Mutations in a nanobody designed against a DUF3841 protein

The site on this DUF3841 domain-containing protein from Peptacetobacter sp. posed a mixed chemical problem: aromatic and aliphatic side chains lay among amides and charged groups. A binder had to cover the former without stranding the latter. All structures and outcomes were computed, with each mutation's effect inferred from modeling and never measured.

Target: MDNKNNKIVVYTLQTEKVVDKINKEGICFSKEEYVNKKYGESSKIFTTVYSWFAKELNKYVKKPEKAEYPYWVFKDLYNIENSNLDKILKLEIPLDEVVLFDVRDWNRIMCLKYLGESKEDEEVFKNKINQYGVLENKVVLTDFYPDLKKEIMMSWKNLFRNLDILKNGKDVTINGIQGAVWNIKKEWIID

Starting nanobody: QVQLVETGGGSVQAGDSLTLSCAASERLDYDIPMGWYRQVPGKEREPVAALRGGNDFANYADSVEGRFTISRDNAKNTMYLRMSSLKPEDTAVYYCAAALFIGFELRPLYWGQGTQVTVSS

Computed backbone of the complex, before any changes:
């Protein structure tokens, strides 16, 4: 879809409770819903990446005081299985209210990996890490390698490298476009 | 569009070993999360094992931990599930999947057609 008129059309999966709150109050802010405790390492990955992402998102979209956690949005529905309980919302959002990124870049961050400027840059870094005899996840999840941790987490800023292209509605070869907003407003819902 | 094809299923006896393979139709550009799921007729698919990246990021369901090993060979574009000490309750259709994080949720986006594993007493 074109991003004309300073707006973009995206989708989000939200519970009926969130939808009801939007309909009742005209706006809903994401709050930490507490997460699973099934896997301790998953909780630490969540906390690490969330803290970093919320700080970076605030640089692009000012965080409202009531917001605690972003809502996730995505550009296309095909390839995403919707298993049952969530409602699909179609939103038309002002471009200055959203950030957009490549889902594959996001997946590298969620795996606590270095996000290079190219595949070659990522291989060079992987060889560097291997020479230290450490795993990337151990670098990020601990404080034992503070310089390498800083290097990995600084690389995550590359998540936003395609933001201008994605906002201008250019035809791109990026297979999956995901994004984040601080809130969902009733007037954004178009289906 | 990625297509996933499972092979290696079959009928075995309790205590035997079996290795499943999942070949992807095209080279994946990075270590995307992949996993194995299984389904007993009349029940929902359940996760068995997953790789969040390379071979050093494996997770297992409690029911298979210590018996199953997931691995990936990126040069062959193939993921494996080595199943040892098989039990009759491991009988199921096994599916491989490739997944992406949507926000903080890992969601399977591409599925194979499945391969049957039957374990007799």
């Amino acid at each position: 879809m074109d991003n004309k008129n300073n707006k973009i059309v995206v989708y989000t999966l939200q519970t009926e409770k969130v939808v009801d709150k939007i309909n009742k109050e005209g706006i809903c802010f994401s709050k930490e819903e507490y997460v699973n405790k099934k896997y301790g390492e998953s909780s630490k990955i969540f906390t690490t990446v969330y803290s970093w992402f919320a700080k970076e998102l605030n640089k692009y979209v000012k965080k409202p005081e009531k917001a605690e956690y972003p809502y996730w949005v995505f550009k296309d529905l095909y390839n995403i299985e919707n298993s049952n309980l969530d409602k699909i919302l179609k939103l038309e959002i002002p471009l200055d209210e959203v950030v957009l990124f490549d889902v594959r870049d996001w997946n590298r961050i969620m795996c606590l990996k270095y996000l290079g400027e190219s595949k070659e840059d990522e291989e060079v870094f992987k060889n560097k890490i291997n020479q230290y005899g450490v795993l990337e996840n151990k670098v990020v999840l601990t404080d034992f390698y503070p310089d390498l941790k800083k290097e990995i987490m600084m690389s995550w800023k590359n998540l936003f490298r395609n933001l201008d292209i994605l906002k201008n509605g250019k035809d791109v070869t990026i297979n999956g476009i995901q994004g984040a907003v601080w809130n969902i407003k009733k007037e954004w819902i178009i289906d | 569009q990625v297509q996933l094809v499972e092979t290696g299923g079959g009928s075995v006896q309790a205590g035997d070993s079996l290795t499943l393979s999942c070949a992807a139709s095209e080279r994946l550009d990075y270590d995307i999360p992949m996993g194995w799921y299984r389904q007993v007729p009349g029940k929902e698919r359940e996760p068995v094992a997953a790789l969040r990246g390379g071979n050093d990021f494996a997770n297992y369901a409690d029911s298979v931990e210590g018996r199953f090993t997931i691995s990936r060979d990126n040069a062959k574009n193939t993921m494996y599930l080595r199943m040892s000490s098989l039990k009759p309750e491991d009988t199921a259709v096994y599916y491989c999947a490739a997944a992406l994080f949507i926000g903080f949720e890992l969601r399977p986006l591409y599925w194979g057609q499945g391969t049957q594993v039957t374990v007799s007493s």

Numbering was sequential along each chain, with no antibody scheme applied. Each mutant was built on and compared with the baseline, the best design up to that point.

The first mutant combined D31W in CDR1 with A99F and G103Y in CDR3. D31 had formed a salt bridge with target K113, A99 had grazed target N107, and the G103 backbone had hydrogen-bonded to target W106 and Q178. In the model, these mutations appeared to impair binding severely. No reliable pose emerged. Three added aromatics may have crowded the interface, but none could be singled out.

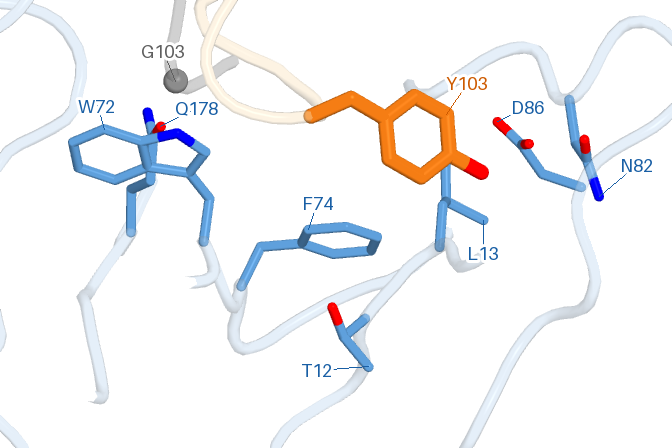
G103Y laid onto the earlier pose near target W72, F74 and Q178, with the old side chain gray, the new orange and target residues blue. Here and below, any dashes link polar atoms that lie close in one sampled model; only those that persist from model to model count as bonds in the text.

F57I and F101Y altered two aromatics: F57 in CDR2 had rested on target C111 and N137, and F101 in CDR3 on target N107 and M110. With this pair, predicted affinity stayed about where it was. Y101 retained the packing and the backbone bonds to target N107 and Q178. I57 made no stable contact, a loss perhaps offset by a new salt bridge from binder D29 to target R108. Neither mutation was kept.

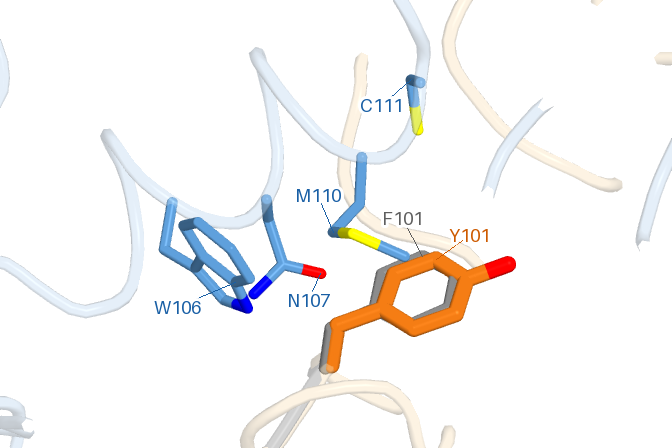
F101Y with target W106, N107, M110 and C111.

R52M removed a CDR2 hydrogen bond to target S42, while F104M replaced a CDR3 ring nestled among target F46, V49, Y50, W72, W106 and M110. Predicted binding improved, and this mutant became the baseline. M104 kept all those partners except V49, M52 brushed target I45 and C111, and binder F57 gained contact with I45. Flexible methionine may have suited the aromatic pocket, although either mutation could have supplied the gain.

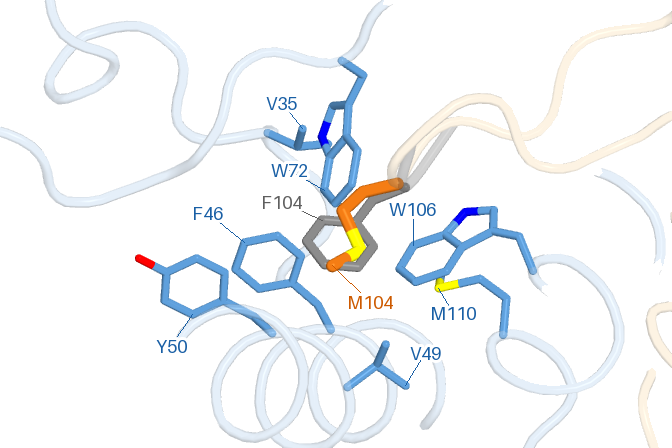
F104M among target F46, Y50, W72, W106 and M110.

I102F, R107D and L109Y all fell in CDR3, where I102 had packed against target F74, R107 had paired with target D86, and L109 had lain on target N79. The computed result pointed to a large loss in affinity. F102 reached additional residues and Y109 met target Y78, but D107 lacked the salt bridge and binder L100 left target V103. Charge reversal near target E81 and D86 was one plausible cause, added bulk another.

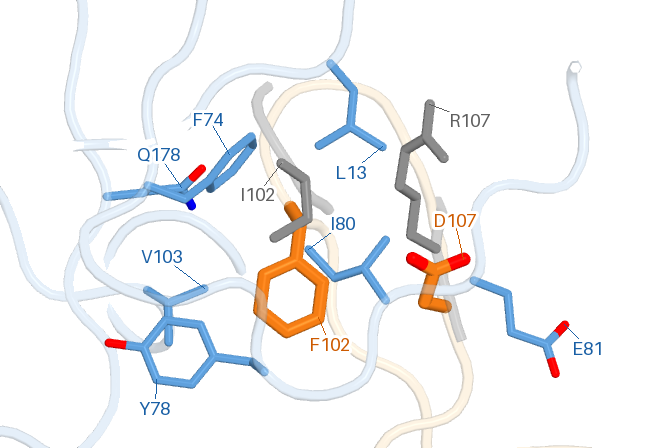
I102F and R107D with target F74, Y78, I80, E81 and V103.

N55V changed a CDR2 residue with no stable target contact, and I102L reshaped the side chain on target F74. In this mutant, modeled recognition of the target was essentially intact. V55 also stayed clear of the target, while L102 added target I80. The mutations could have been individually neutral or mutually offsetting, and the baseline stood.

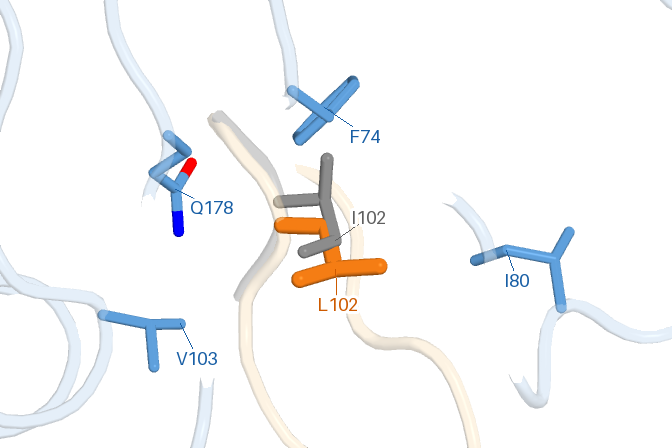
I102L with target F74, I80, V103 and Q178.

P33Q, F57Y and P108Q spanned all three loops. P33 had contacted target C111, F57 target I45 and N137, and P108, faintly, target N79. Modeling suggested that the set enhanced binding, and it was carried forward. Q33 hydrogen-bonded to target N107, Y57 skimmed target L135 and N137, and Q108 had no consistent partner. Binder D31 gained contacts with target N107 and R108, and the G53 backbone bonded to target K113. This wider polar network may have explained the joint gain.

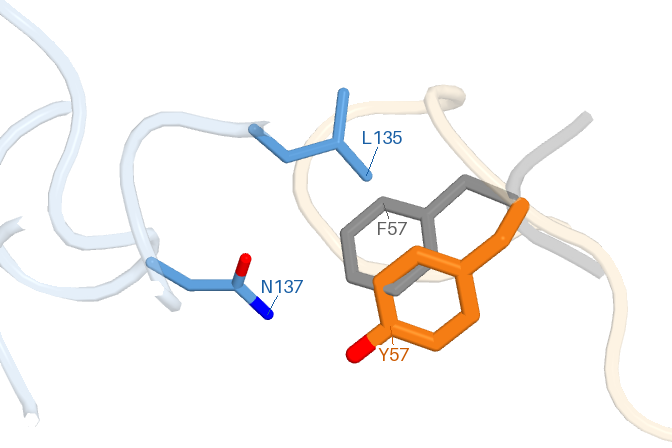
F57Y near target L135 and N137, with the old binder laid onto the new pose.

Y57D replaced the ring lightly touching target L135 and N137. With it, predicted affinity fell. D57 made no lasting contact, binder D56 lost salt bridges to target K113 and K126, and G54 lost its backbone bond to K113. Since isoleucine had been tolerated here in an earlier pair, the extra negative charge near binder D56 and target E136 was a likely culprit.

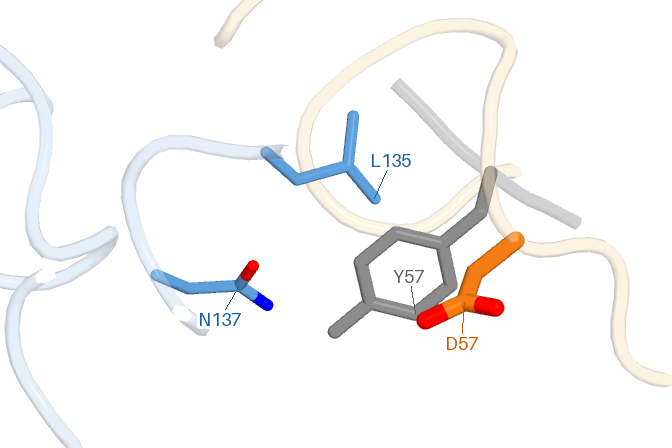
Y57D with target L135 and N137.

L100R exchanged a CDR3 leucine that had packed against target V103 and N107. Predicted binding was sharply reduced. The model found no dependable pose, possibly because a long cation fitted poorly on a small nonpolar patch near target R104 and R108.

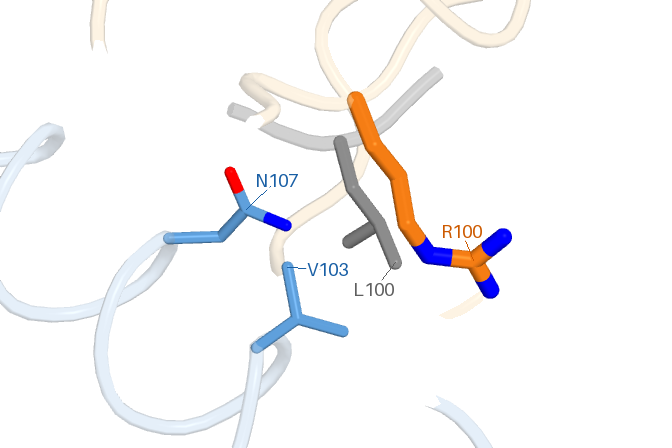
L100R with target V103 and N107.

Y30F, D31L and G103E were introduced together. Y30 had leaned on target R104, D31 had bridged to target R108 and K113, and G103 had bonded to target W106 and Q178. The prediction indicated a large loss in affinity, with no settled pose. As in the first mutant, both the acid at 31 and the glycine at 103 were gone, so their roles could not be separated.

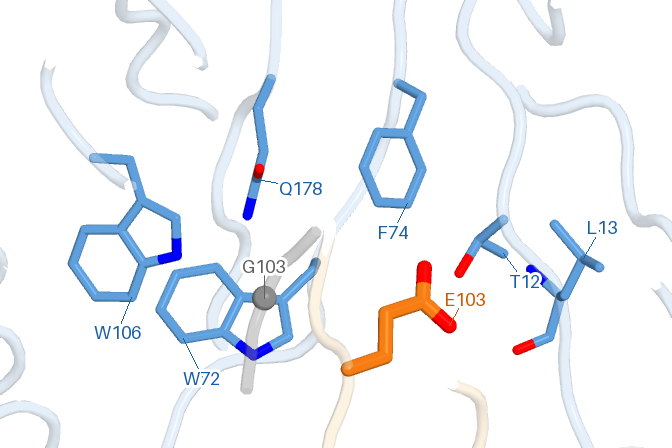
G103E with target W72, F74, W106 and Q178.

L109A shortened a side chain only marginally in contact with target Y78 and N79. Modeled recognition was far poorer. A109 grazed target N79 and I80, and binder R107 regained target D86, but the G53 bond to target K113 and the D56 bridge to target K126 disappeared. The local contacts did not explain so large an effect; the leucine may have supported the shape of CDR3.

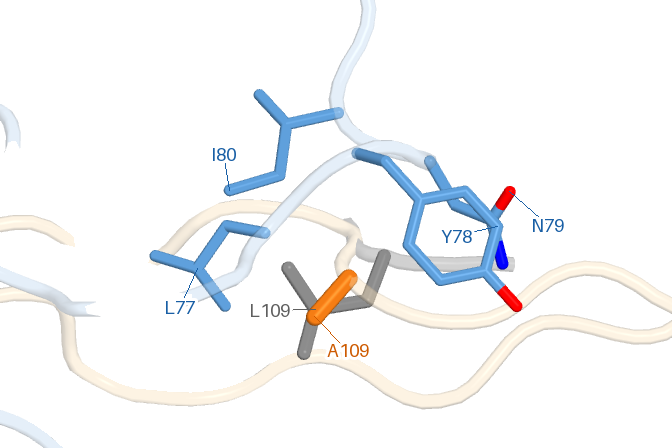
L109A with target L77, Y78, N79 and I80.

I102L was then made alone, at the position resting on target F74. It appeared to enhance binding in the model and entered the baseline. L102 again reached both target F74 and I80, and binder Y57 settled on target L135, although backbone bonds from D31 and G54 were lost. Leucine's branching probably filled this hydrophobic patch better, a benefit not evident alongside N55V on the earlier baseline.

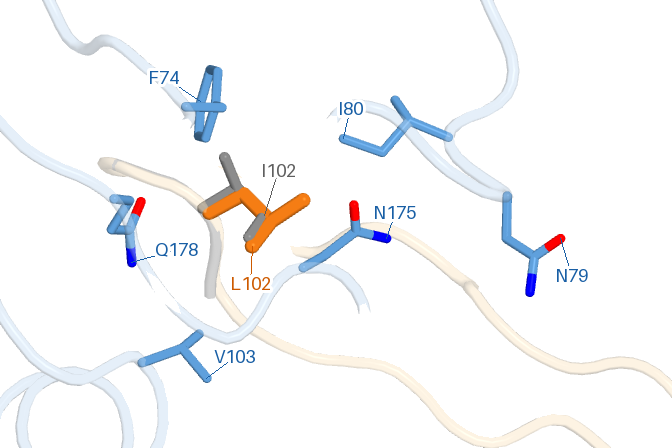
I102L with target F74, N79, I80 and Q178.

M34V in CDR1, with G54A and N55V in CDR2, changed three residues lacking stable target contacts. Predicted affinity dropped steeply. V34 remained out of contact, A54 met target C111 and V55 brushed target N137. Binder G53 lost target K113, and binder R107 lost the backbone of target E81, suggesting altered loop geometry.

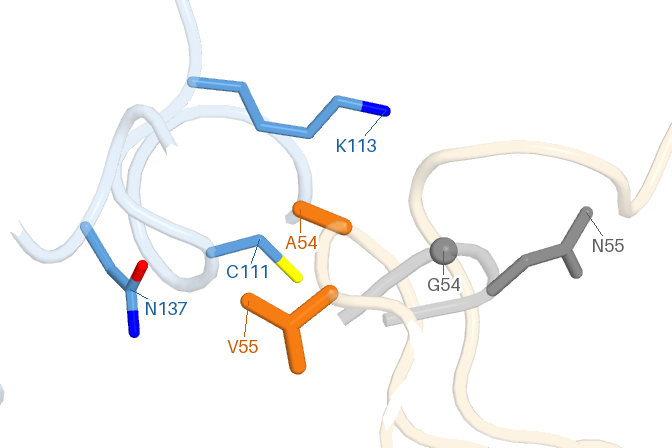
G54A and N55V near target C111, K113 and N137, with the old binder laid onto the new pose.

G54A alone added a methyl group where the binder had no regular contact. Computed binding was reduced. A54 only grazed target K113, while the G53 bond to K113 and the Y57 packing on target L135 were lost. The turn may have needed a backbone conformation most accessible to glycine.

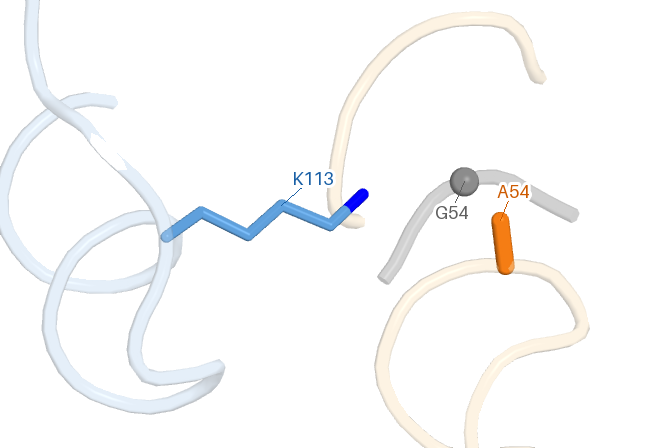
G54A with target K113.

G54A was also paired with A99L, neither original residue having held a steady target contact. The model indicated a large loss in affinity. A54 again grazed target K113, the G53 bond again broke, and L99 found no partner. The deeper loss than with G54A alone suggested that leucine crowded the base of CDR3.

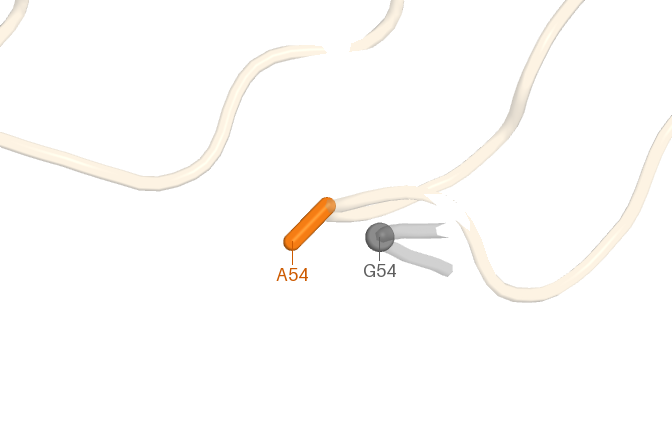
G54A, with no target residue close enough to be drawn.

N55V alone replaced the CDR2 asparagine that had no stable partner on the target. Modeled recognition was poorer. V55 brushed target K113, which lost its bonds to both binder G53 and D56. Valine may have distorted the turn, a cost perhaps masked by I102L or absent before these bonds had formed.

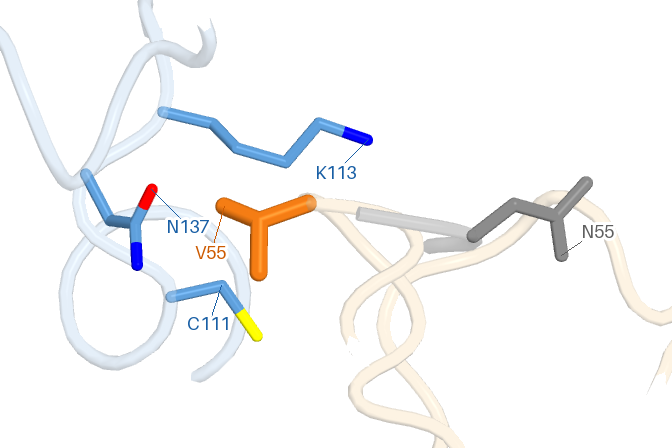
N55V near target C111, K113 and N137, with the old binder laid onto the new pose.

M34V and G54A, at positions without steady contacts, were combined with Q108P, where glutamine had lightly touched target N79. Together they appeared to impair binding in the model. V34 stayed uninvolved, A54 grazed target K113 and P108 still skimmed N79. Binder G53, Y57 and R107 lost target K113, L135 and E81, respectively. The decline resembled that of G54A alone, which could have accounted for it.

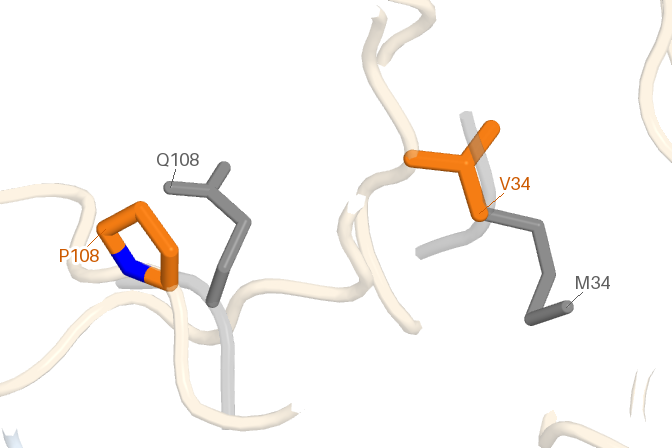
Q108P and M34V, with no target residue close enough to be drawn.

The best design carried P33Q, R52M, F57Y, I102L, F104M and P108Q. It was predicted to bind far better than the starting nanobody, although its modeled interface was only moderately certain.

Final nanobody: QVQLVETGGGSVQAGDSLTLSCAASERLDYDIQMGWYRQVPGKEREPVAALMGGNDYANYADSVEGRFTISRDNAKNTMYLRMSSLKPEDTAVYYCAAALFLGMELRQLYWGQGTQVTVSS

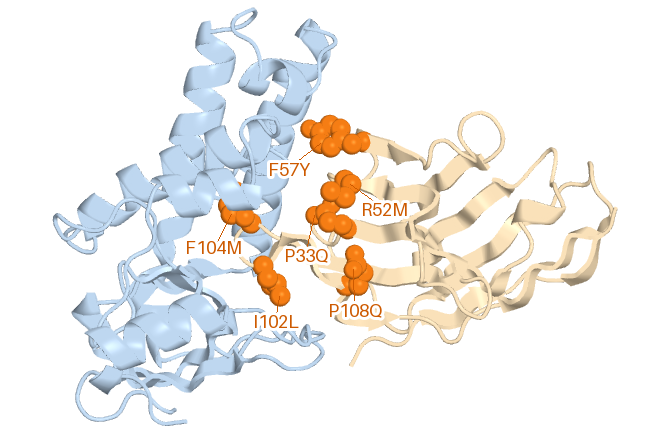
The final complex, with the target pale blue, the binder pale orange and side chains differing from the start as orange spheres.

The predictions favored a largely hydrophobic CDR3: L100 on target V103 and N107, an aromatic at 101 on target N107 and M110, L102 on target F74 and I80, and M104 in the pocket around target W72 and W106. They also favored retaining leucine at 109 and a small residue at 99. Binder G103, bonded to target W106 and Q178, was replaced only in combinations, all of which fared badly.

Around this core, the favored design placed acids at 31 and 56 against target R108 and K113, Q33 against target N107, R107 near target E81, and Y57 on target C111, L135 and N137. The predictions argued against arginine at 100, aspartate at 57, and alanine at 54 or valine at 55 in the CDR2 turn that held target K113, even though those last two positions had made no steady contact themselves.